Our target is maleate isomerase from Amycolatopsis, and we begin with an 81-residue minibinder.

The target sequence: MNMTYPLPDFAPEPKARIGFLLLDTDHGSDREILSLVPADVAASLVRVRNYEGRDLRACKDEIVDAARLVYPDARVDAVGYACTSGSFGELGRLLGGRGPVVTTRDAVVAALAELSVSRIALLTPYTEQLNSVIEADIGAQGIEVRSSCALAIDSNDLIARLSQRTILDIAGRMLAEDAVQAILIGCNALRVASSIRYLEETYGKPVITSNQALVWRLLQISGYSSGNRDGGALLGA

The starting binder: MSLDERSREMFKAALGLSQEDFEEFVRKLLDAVEKGKKSFKFKDIEVELFPNADDRNIFLASAPRGGKTKFVLFRVKRKGD

The two are predicted to dock like this:
């Protein structure tokens, strides 16, 4: 008899194994993502170099290679690129569609379709120029951005430290507009996961965040069907 | 009192204000702040004091642009702060 483990005393196998590729410059996504992942799902976080100012084909190769670090000894159900700004540009086009990594952009587009919304507010910490790119991409999917706010925070540290109160007050003001059916709060580094349920309950409208959409999409691809009611309508039962 | 450099570029990018209109806007804003007003209008821009517990120098501007409402959050700083 050649048994080296106590049996049958193992914890149950996780319902899914998923991975997240985060920018090395990201100060907030790790805690946000893990707060949204169900307890019976295995999640791995891997860092990749920031794409800004670099050769994007090299960045794509690094991201694809980094996906191999997610549970390399097991079956992995899905891997996501947790970068909103990178995924709404040329790098996202290089990664997206039928590639091995789900981009935040593709997850957001899928989430908007799942919720059947057509008129949204857009709140990001980005420049107006980047917001306009996001608005145009979403508009090409038949979804109008009816209001937008670009906070133009140029520090990764400050983005992750933007107060929850500020986010709630801006998002609430935008959700109060009759023409707005839902809000997209973009950027994976914003601390917004704990605000989703409050905003939805207060304003009666769906809230989509970059990390929420990405977690939702990876779970959907994995065949995971348990709801997380604290993660809002998108993640709920 | 003054707007920070970032706020100036945000207004230009989001709301399309010319330099001359921006300078007039700043004068009206500083007057409103000195008088303790919670809101005012400048052309098609509505400005309101942003609710927060600690700071009465943060404002939210909004205006219709290209069939949507653009929001700009900005801070007014005192000289020597």
């Amino acid at each position: 008899m050649n048994m080296t483990y106590p049996l049958p005393d193992f914890a149950p196998e996780p319902k899914a194994r998923i991975g997240f590729l985060l920018l090395d410059t990201d100060h907030g996504s790790d805690r946000e993502i893990l707060s949204l992942v169900p307890a019976d799902v295995a999640a791995s976080l891997v860092r990749v170099r920031n794409y800004e100012g670099r050769d994007l084909r090299a960045c794509k190769d690094e991201i694809v290679d980094a996906a191999r670090l997610v549970y390399p000894d097991a079956r992995v159900d899905a891997v996501g690129y947790a970068c909103t700004s990178g995924s709404f540009g040329e790098l996202g086009r290089l990664l997206g569609g039928r590639g091995p990594v789900v981009t935040t952009r593709d997850a957001v587009v899928a989430a908007l379709a799942e919720l059947s919304v057509s008129r949204i507010a857009l709140l990001t910490p980005y420049t107006e120029q980047l917001n306009s790119v996001i608005e145009a991409d979403i508009g090409a999917q038949g979804i109008e951005v009816r209001s937008s706010c670009a906070l133009a925070i140029d520090s990764n540290d400050l983005i992750a430290r933007l107060s929850q109160r500020t986010i709630l007050d801006i998002a609430g003001r935008m959700l109060a507009e009759d023409a707005v059916q839902a809000i997209l709060i973009g950027c994976n580094a914003l601390r917004v996961a704990s605000s989703i349920r409050y905003l939805e309950e207060t304003y009666g409208k769906p809230v989509i965040t970059s990390n929420q959409a990405l977690v939702w999409r990876l779970l959907q691809i994995s065949g995971y069907s348990s709801g997380n009611r604290d993660g809002g309508a998108l993640l709920g039962a | 009192m003054s707007l920070d450099e970032r706020s100036r570029e945000m207004f230009k990018a989001a709301l399309g204000l010319s330099q001359e209109d921006f300078e007039e806007f700043v004068r009206k804003l500083l007057d409103a702040v000195e008088k303790g007003k919670k809101s005012f209008k400048f052309k098609d821009i509505e400005v309101e004091l942003f609710p927060n517990a600690d700071d009465r120098n943060i404002f939210l501007a909004s205006a219709p642009r290209g069939g949507k409402t653009k929001f700009v959050l900005f801070r007014v700083k005192r000289k020597g702060d």

Every structure and outcome here comes from computational prediction, and none is measured.

The binder lays its fourth strand alongside a strand of the target, with T69 and F71 making backbone hydrogen bonds to the target's R146–S148 stretch. Binder K68 and K70 form salt bridges with target E135 and E128, respectively. Binder E48, F50 and L60 meet the target helix that carries R173, while the binder's first helix contributes M10 and A13.

We compare each mutant with the reference, the best design so far. Throughout, residues numbered above 100 belong to the target, and the rest to the binder.

## Mutant 1: M10A

M10A, applied to this binder, yields predicted binding equivalent to the reference, so we keep methionine. M10 rests against target L151 and A152, whereas alanine only grazes A152. Apparently the methionine's extra reach adds little.

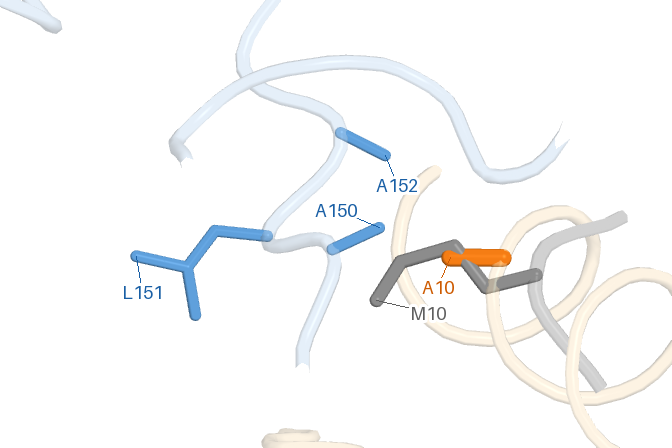
M10A beside target A150, L151 and A152, with the old side chain gray, the new one orange and target residues blue. Dashes in these pictures mark polar contacts in a single prediction; the discussion ignores those that don't recur across predictions.

## Mutant 2: L73Y

For the L73Y variant, predicted affinity declines sharply. Leucine, on the fourth strand, sits against target L151; with tyrosine, the binder cannot be placed reliably. Perhaps this hydrophobic spot has no room for a large ring with a polar tip.

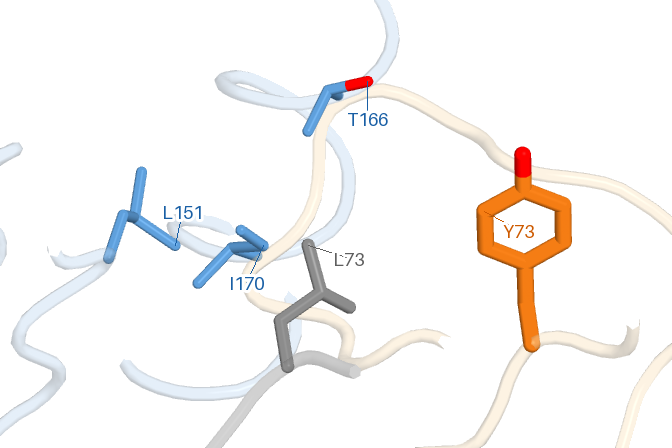
L73Y laid onto the reference pose, with target L151, T166 and I170.

## Mutant 3: K68Y

With K68Y, the modelled complex seems much more loosely bound. Lysine lies along target V145 and R146 and pairs its charge with E135. The mutant has no trustworthy binding arrangement, so we can't tell whether losing the charge or adding the ring is responsible.

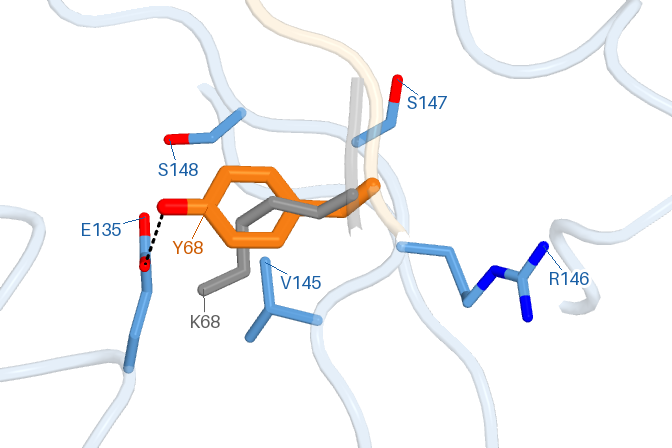
K68Y with target E135 and V145 through S148.

## Mutant 4: F50A

So here's the deal with F50A: it is predicted to bind far worse. The phenylalanine, on the second strand, covers T166, D169 and I170 of the target helix. Alanine leaves the docking uncertain, suggesting that the ring supplies important packing.

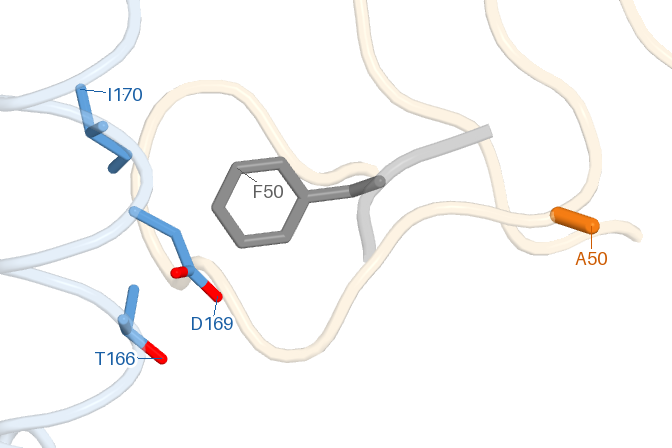
F50A laid onto the reference pose, with target T166, D169 and I170.

## Mutant 5: E48A

E48A yields a looser binder in the prediction. Glutamate, also on the second strand, forms a salt bridge with target R173. Alanine can't, and the binder's placement becomes unclear. That charge pair probably helps position this version of the design.

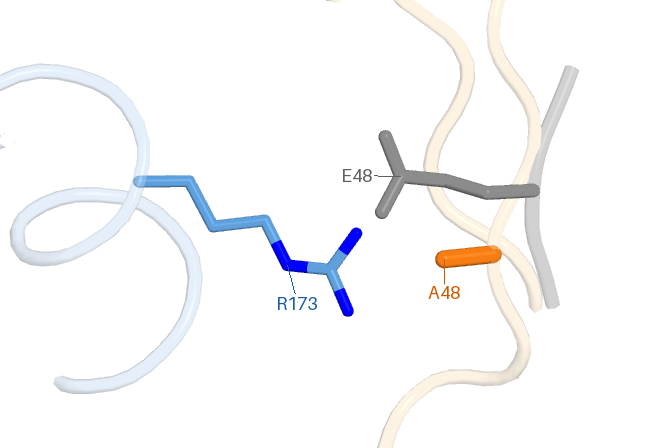
E48A with target R173.

## Mutant 6: M10L

For M10L, computed affinity improves, and this becomes our reference. Methionine touches target L151 and A152, while leucine settles against A152 alone. The contacts don't explain the gain, though a less flexible, helix-friendly side chain may be easier to hold in place.

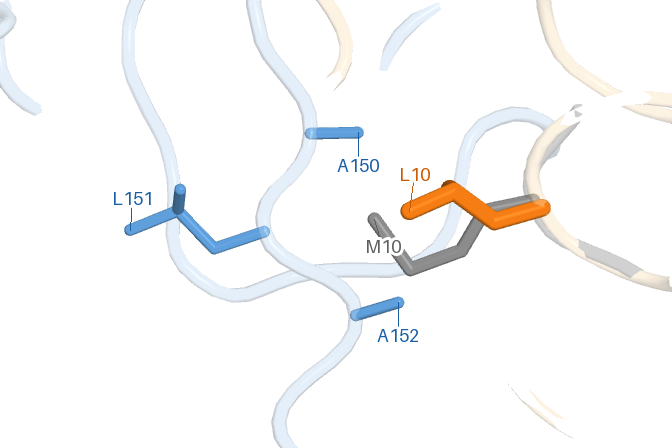
M10L with target A150, L151 and A152.

## Mutant 7: A13K

With A13K, the predicted complex seems more loosely bound. Alanine fits against target E128, so you might expect lysine to find a salt bridge. Instead it just brushes Q129, and binder K68 loses its packing against E135. A small side chain seems to suit this close approach.

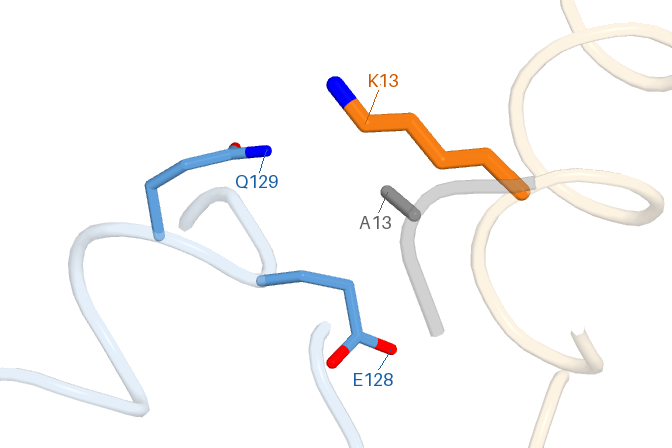
A13K with target E128 and Q129.

## Mutant 8: A53R

Here's the story with A53R: predicted binding is much worse. This loop alanine has no consistent contact with the target, yet arginine leaves no dependable docking. Repulsion from nearby target R165 or a disturbed loop is conceivable, but the contacts give no answer.

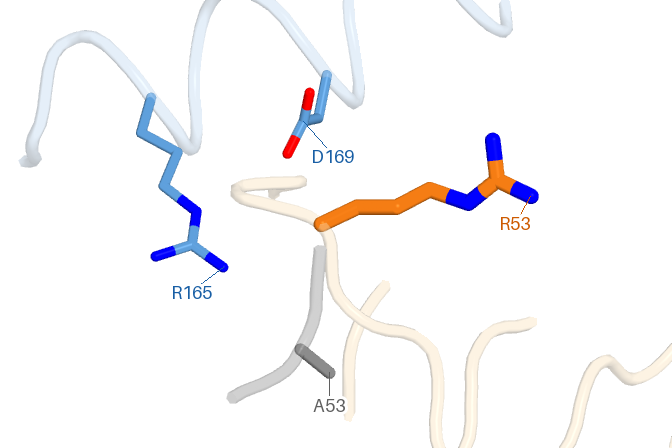
A53R laid onto the reference pose, with target R165 and D169.

## Mutant 9: F71W

F71W, applied to the reference, yields a tighter predicted binder, and we carry it forward with M10L. Phenylalanine nestles among target S147, C149, R173, M174 and E177. Tryptophan keeps the backbone bond to S148 and the packing against C149, R173 and M174, and now hydrogen-bonds to S147 and E177.

Nearby, binder G67 gains a backbone hydrogen bond to R146, and T69 gains a hydrogen bond and packing with E177. A broad ring carrying a hydrogen-bond donor plausibly suits this partly polar pocket.

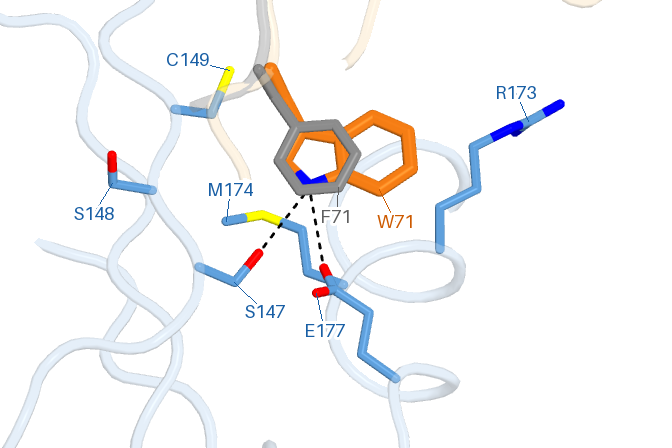
F71W with target S147, S148, C149, R173, M174 and E177.

## Mutant 10: W71M

For W71M, modelled affinity falls steeply. Methionine retains the backbone bond and still reaches target C149, R173 and M174, but the hydrogen bonds to S147 and E177 disappear. Binder G67 also loses its bond to R146, and F50 its contact with T166. A flexible chain seems a poor substitute for a flat ring here.

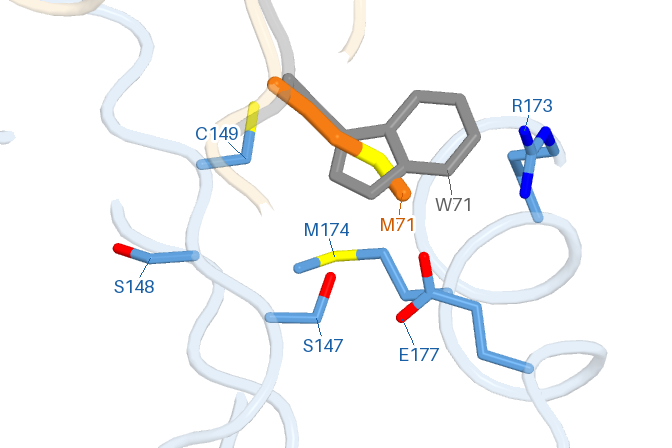
W71M with target S147, S148, C149, R173, M174 and E177.

## Mutant 11: K68Y

With K68Y, now on the M10L+F71W background, the computed complex seems looser. This time we can inspect it: tyrosine trades the salt bridge to target E135 for a hydrogen bond and spreads over V145, R146 and S148. Binder K70 and W71 gain packing, while R6 loses its hydrogen bond to the A152 backbone. Broader contact doesn't guarantee a better design.

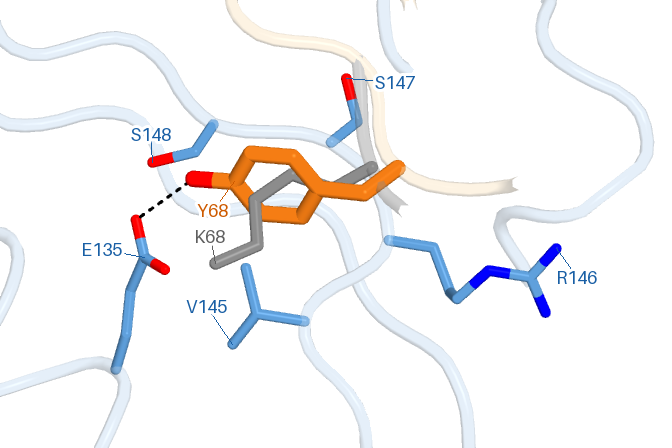
K68Y on M10L+F71W, with target E135 and V145 through S148.

## Mutant 12: N52E

So here's the deal with N52E: it is expected to bind worse. The loop asparagine skims target R165, but glutamate finds no lasting partner despite its complementary charge. Binder R6 loses its hydrogen bonds to the L151 and A152 backbone, and F50 leaves T166, so the cost may be indirect.

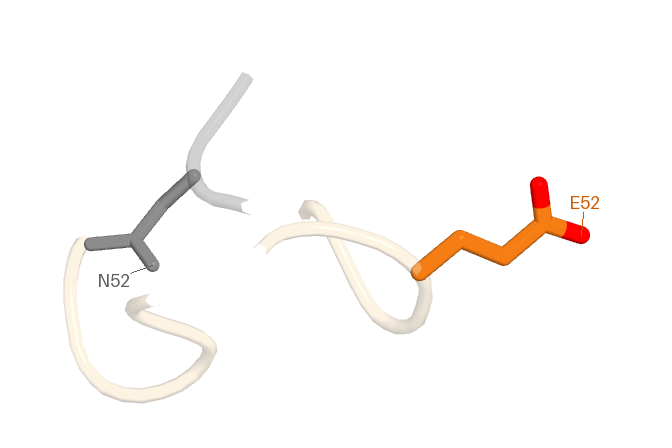
N52E, with the earlier binder laid onto the new pose and no target residue close enough to draw.

## Mutant 13: E48K

E48K yields a weaker predicted binder. The salt bridge to target R173 gives way to positive charges facing each other, and binder R6 loses its bond to the L151 backbone. Repulsion probably contributes, though the alanine mutant suggests that simply losing glutamate is costly.

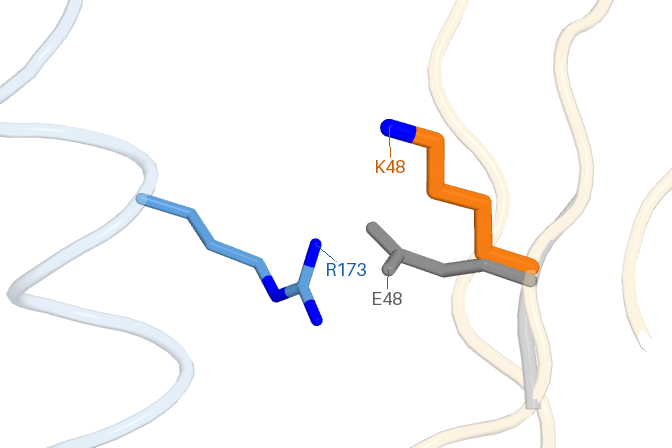
E48K with target R173.

## Mutant 14: P64L

For P64L, predicted affinity improves greatly, making M10L+P64L+F71W the reference. Neither proline nor leucine at this third-strand position maintains contact with the target. The changes appear elsewhere: binder F50 shifts from T166 and D169 to R173, L60 gains packing against I170, and D54 forms a salt bridge with R165, while the E48 bridge to R173 goes.

Proline restricts the backbone and lacks the amide hydrogen used in strand pairing. Replacing it may let the sheet settle differently against the target helix.

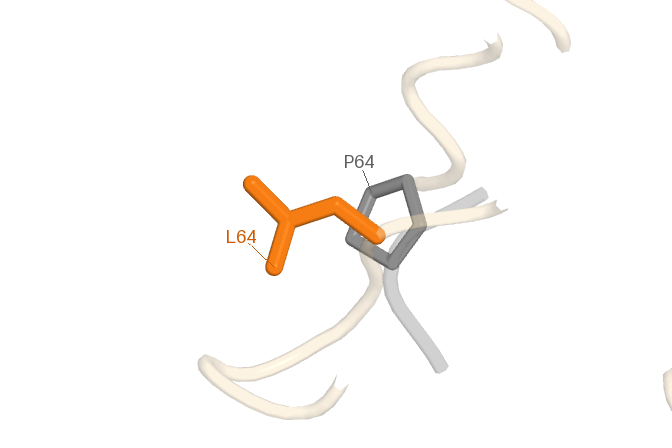
P64L, with no target residue close enough to draw.

## Mutant 15: R6K

With R6K, the modelled complex seems about as tightly bound, and arginine stays. From the first helix, R6 hydrogen-bonds to the backbone of target L151. Lysine bonds to the A152 backbone instead and leans on that residue, while binder W71 loses packing against E177. Either long donor appears to serve.

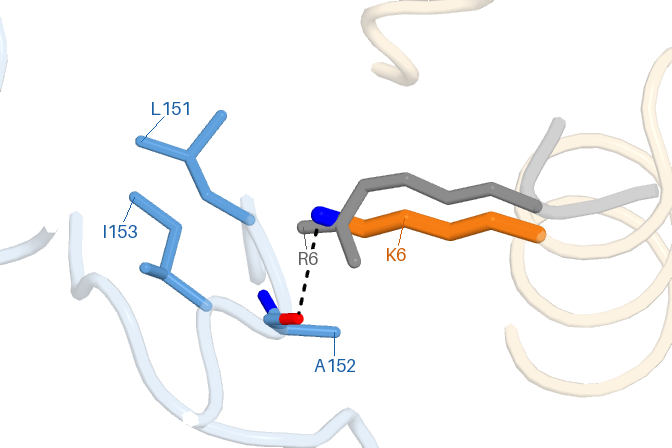
R6K with target L151, A152 and I153.

## Mutant 16: G67W

Here's how G67W comes out: predicted binding is about the same, so the reference stands. Tryptophan preserves this loop's backbone hydrogen bond to target R146 and adds packing against it. The bulk is accommodated without evident benefit.

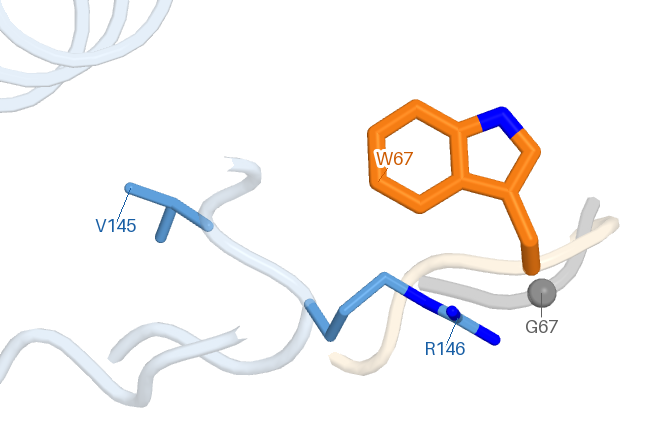
G67W with target V145 and R146.

## Mutant 17: K68T

K68T yields a binder computed to match the reference, and we retain lysine. Threonine gives up the salt bridge to target E135 and rests against R146. So the bridge looks dispensable here, and tyrosine's earlier trouble may owe more to shape than charge, although the backgrounds differ.

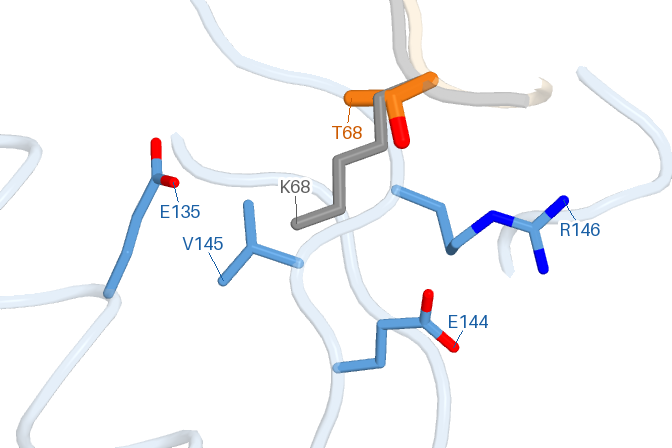
K68T with target E135, E144, V145 and R146.

## Mutant 18: W71F

For W71F, predicted affinity holds steady, and we keep tryptophan. Phenylalanine fills the same pocket and keeps the backbone bond to target S148, without hydrogen bonds to S147 and E177. Binder G67 loses its bond to R146, while L60 gains contact with R173. With P64L present, an aromatic ring seems to be enough.

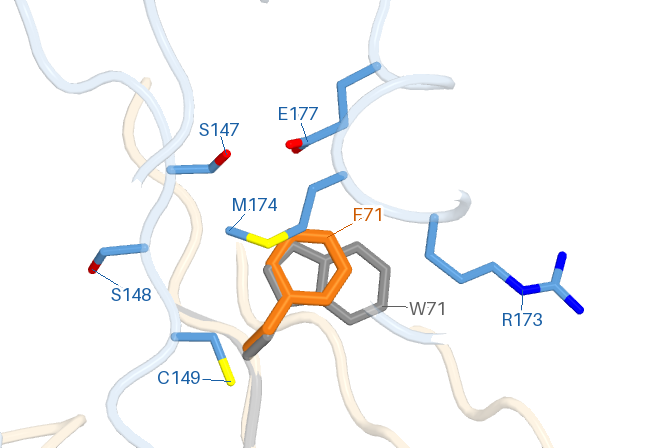
W71F with target S147, S148, C149, R173, M174 and E177.

## The design and its target

The best design overall is M10L+P64L+F71W, predicted to bind far better than the start, with a confidently modelled interface.

Its sequence: MSLDERSRELFKAALGLSQEDFEEFVRKLLDAVEKGKKSFKFKDIEVELFPNADDRNIFLASALRGGKTKWVLFRVKRKGD

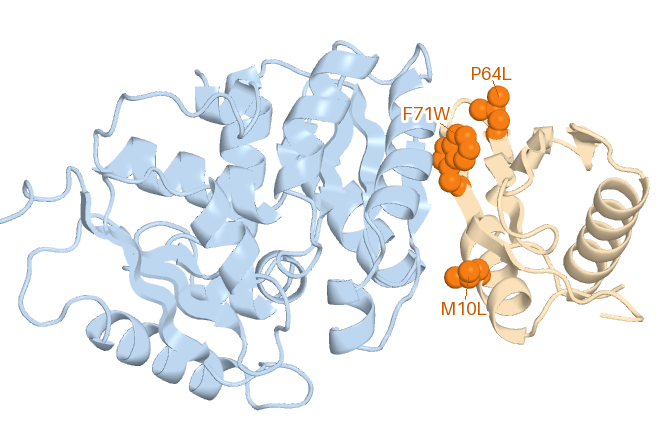
The final complex, with the target pale blue, the binder pale orange and the side chains of M10L+P64L+F71W as orange spheres.

So what does this target want? The predictions favor a binder strand paired with target R146–S148 through positions 69 and 71, with an aromatic side chain at 71. Tryptophan has the advantage before P64L, and phenylalanine matches it afterward. They also favor phenylalanine at 50 against the target helix, leucine at 73 against L151, leucine at 10, a small residue at 13, and leucine over proline at 64, away from direct contact.

Around that core, the favored design pairs binder K70 with target E128 and D54 with R165, though neither pair is tested alone. Position 68 accepts lysine or threonine, and position 6 arginine or lysine. Glutamate is preferred at 48, at least while it bridges to R173.

Finally, the predictions argue against tyrosine at 68 or 73, lysine at 13 or 48, glutamate at 52, arginine at 53, and removing the ring at either 50 or 71.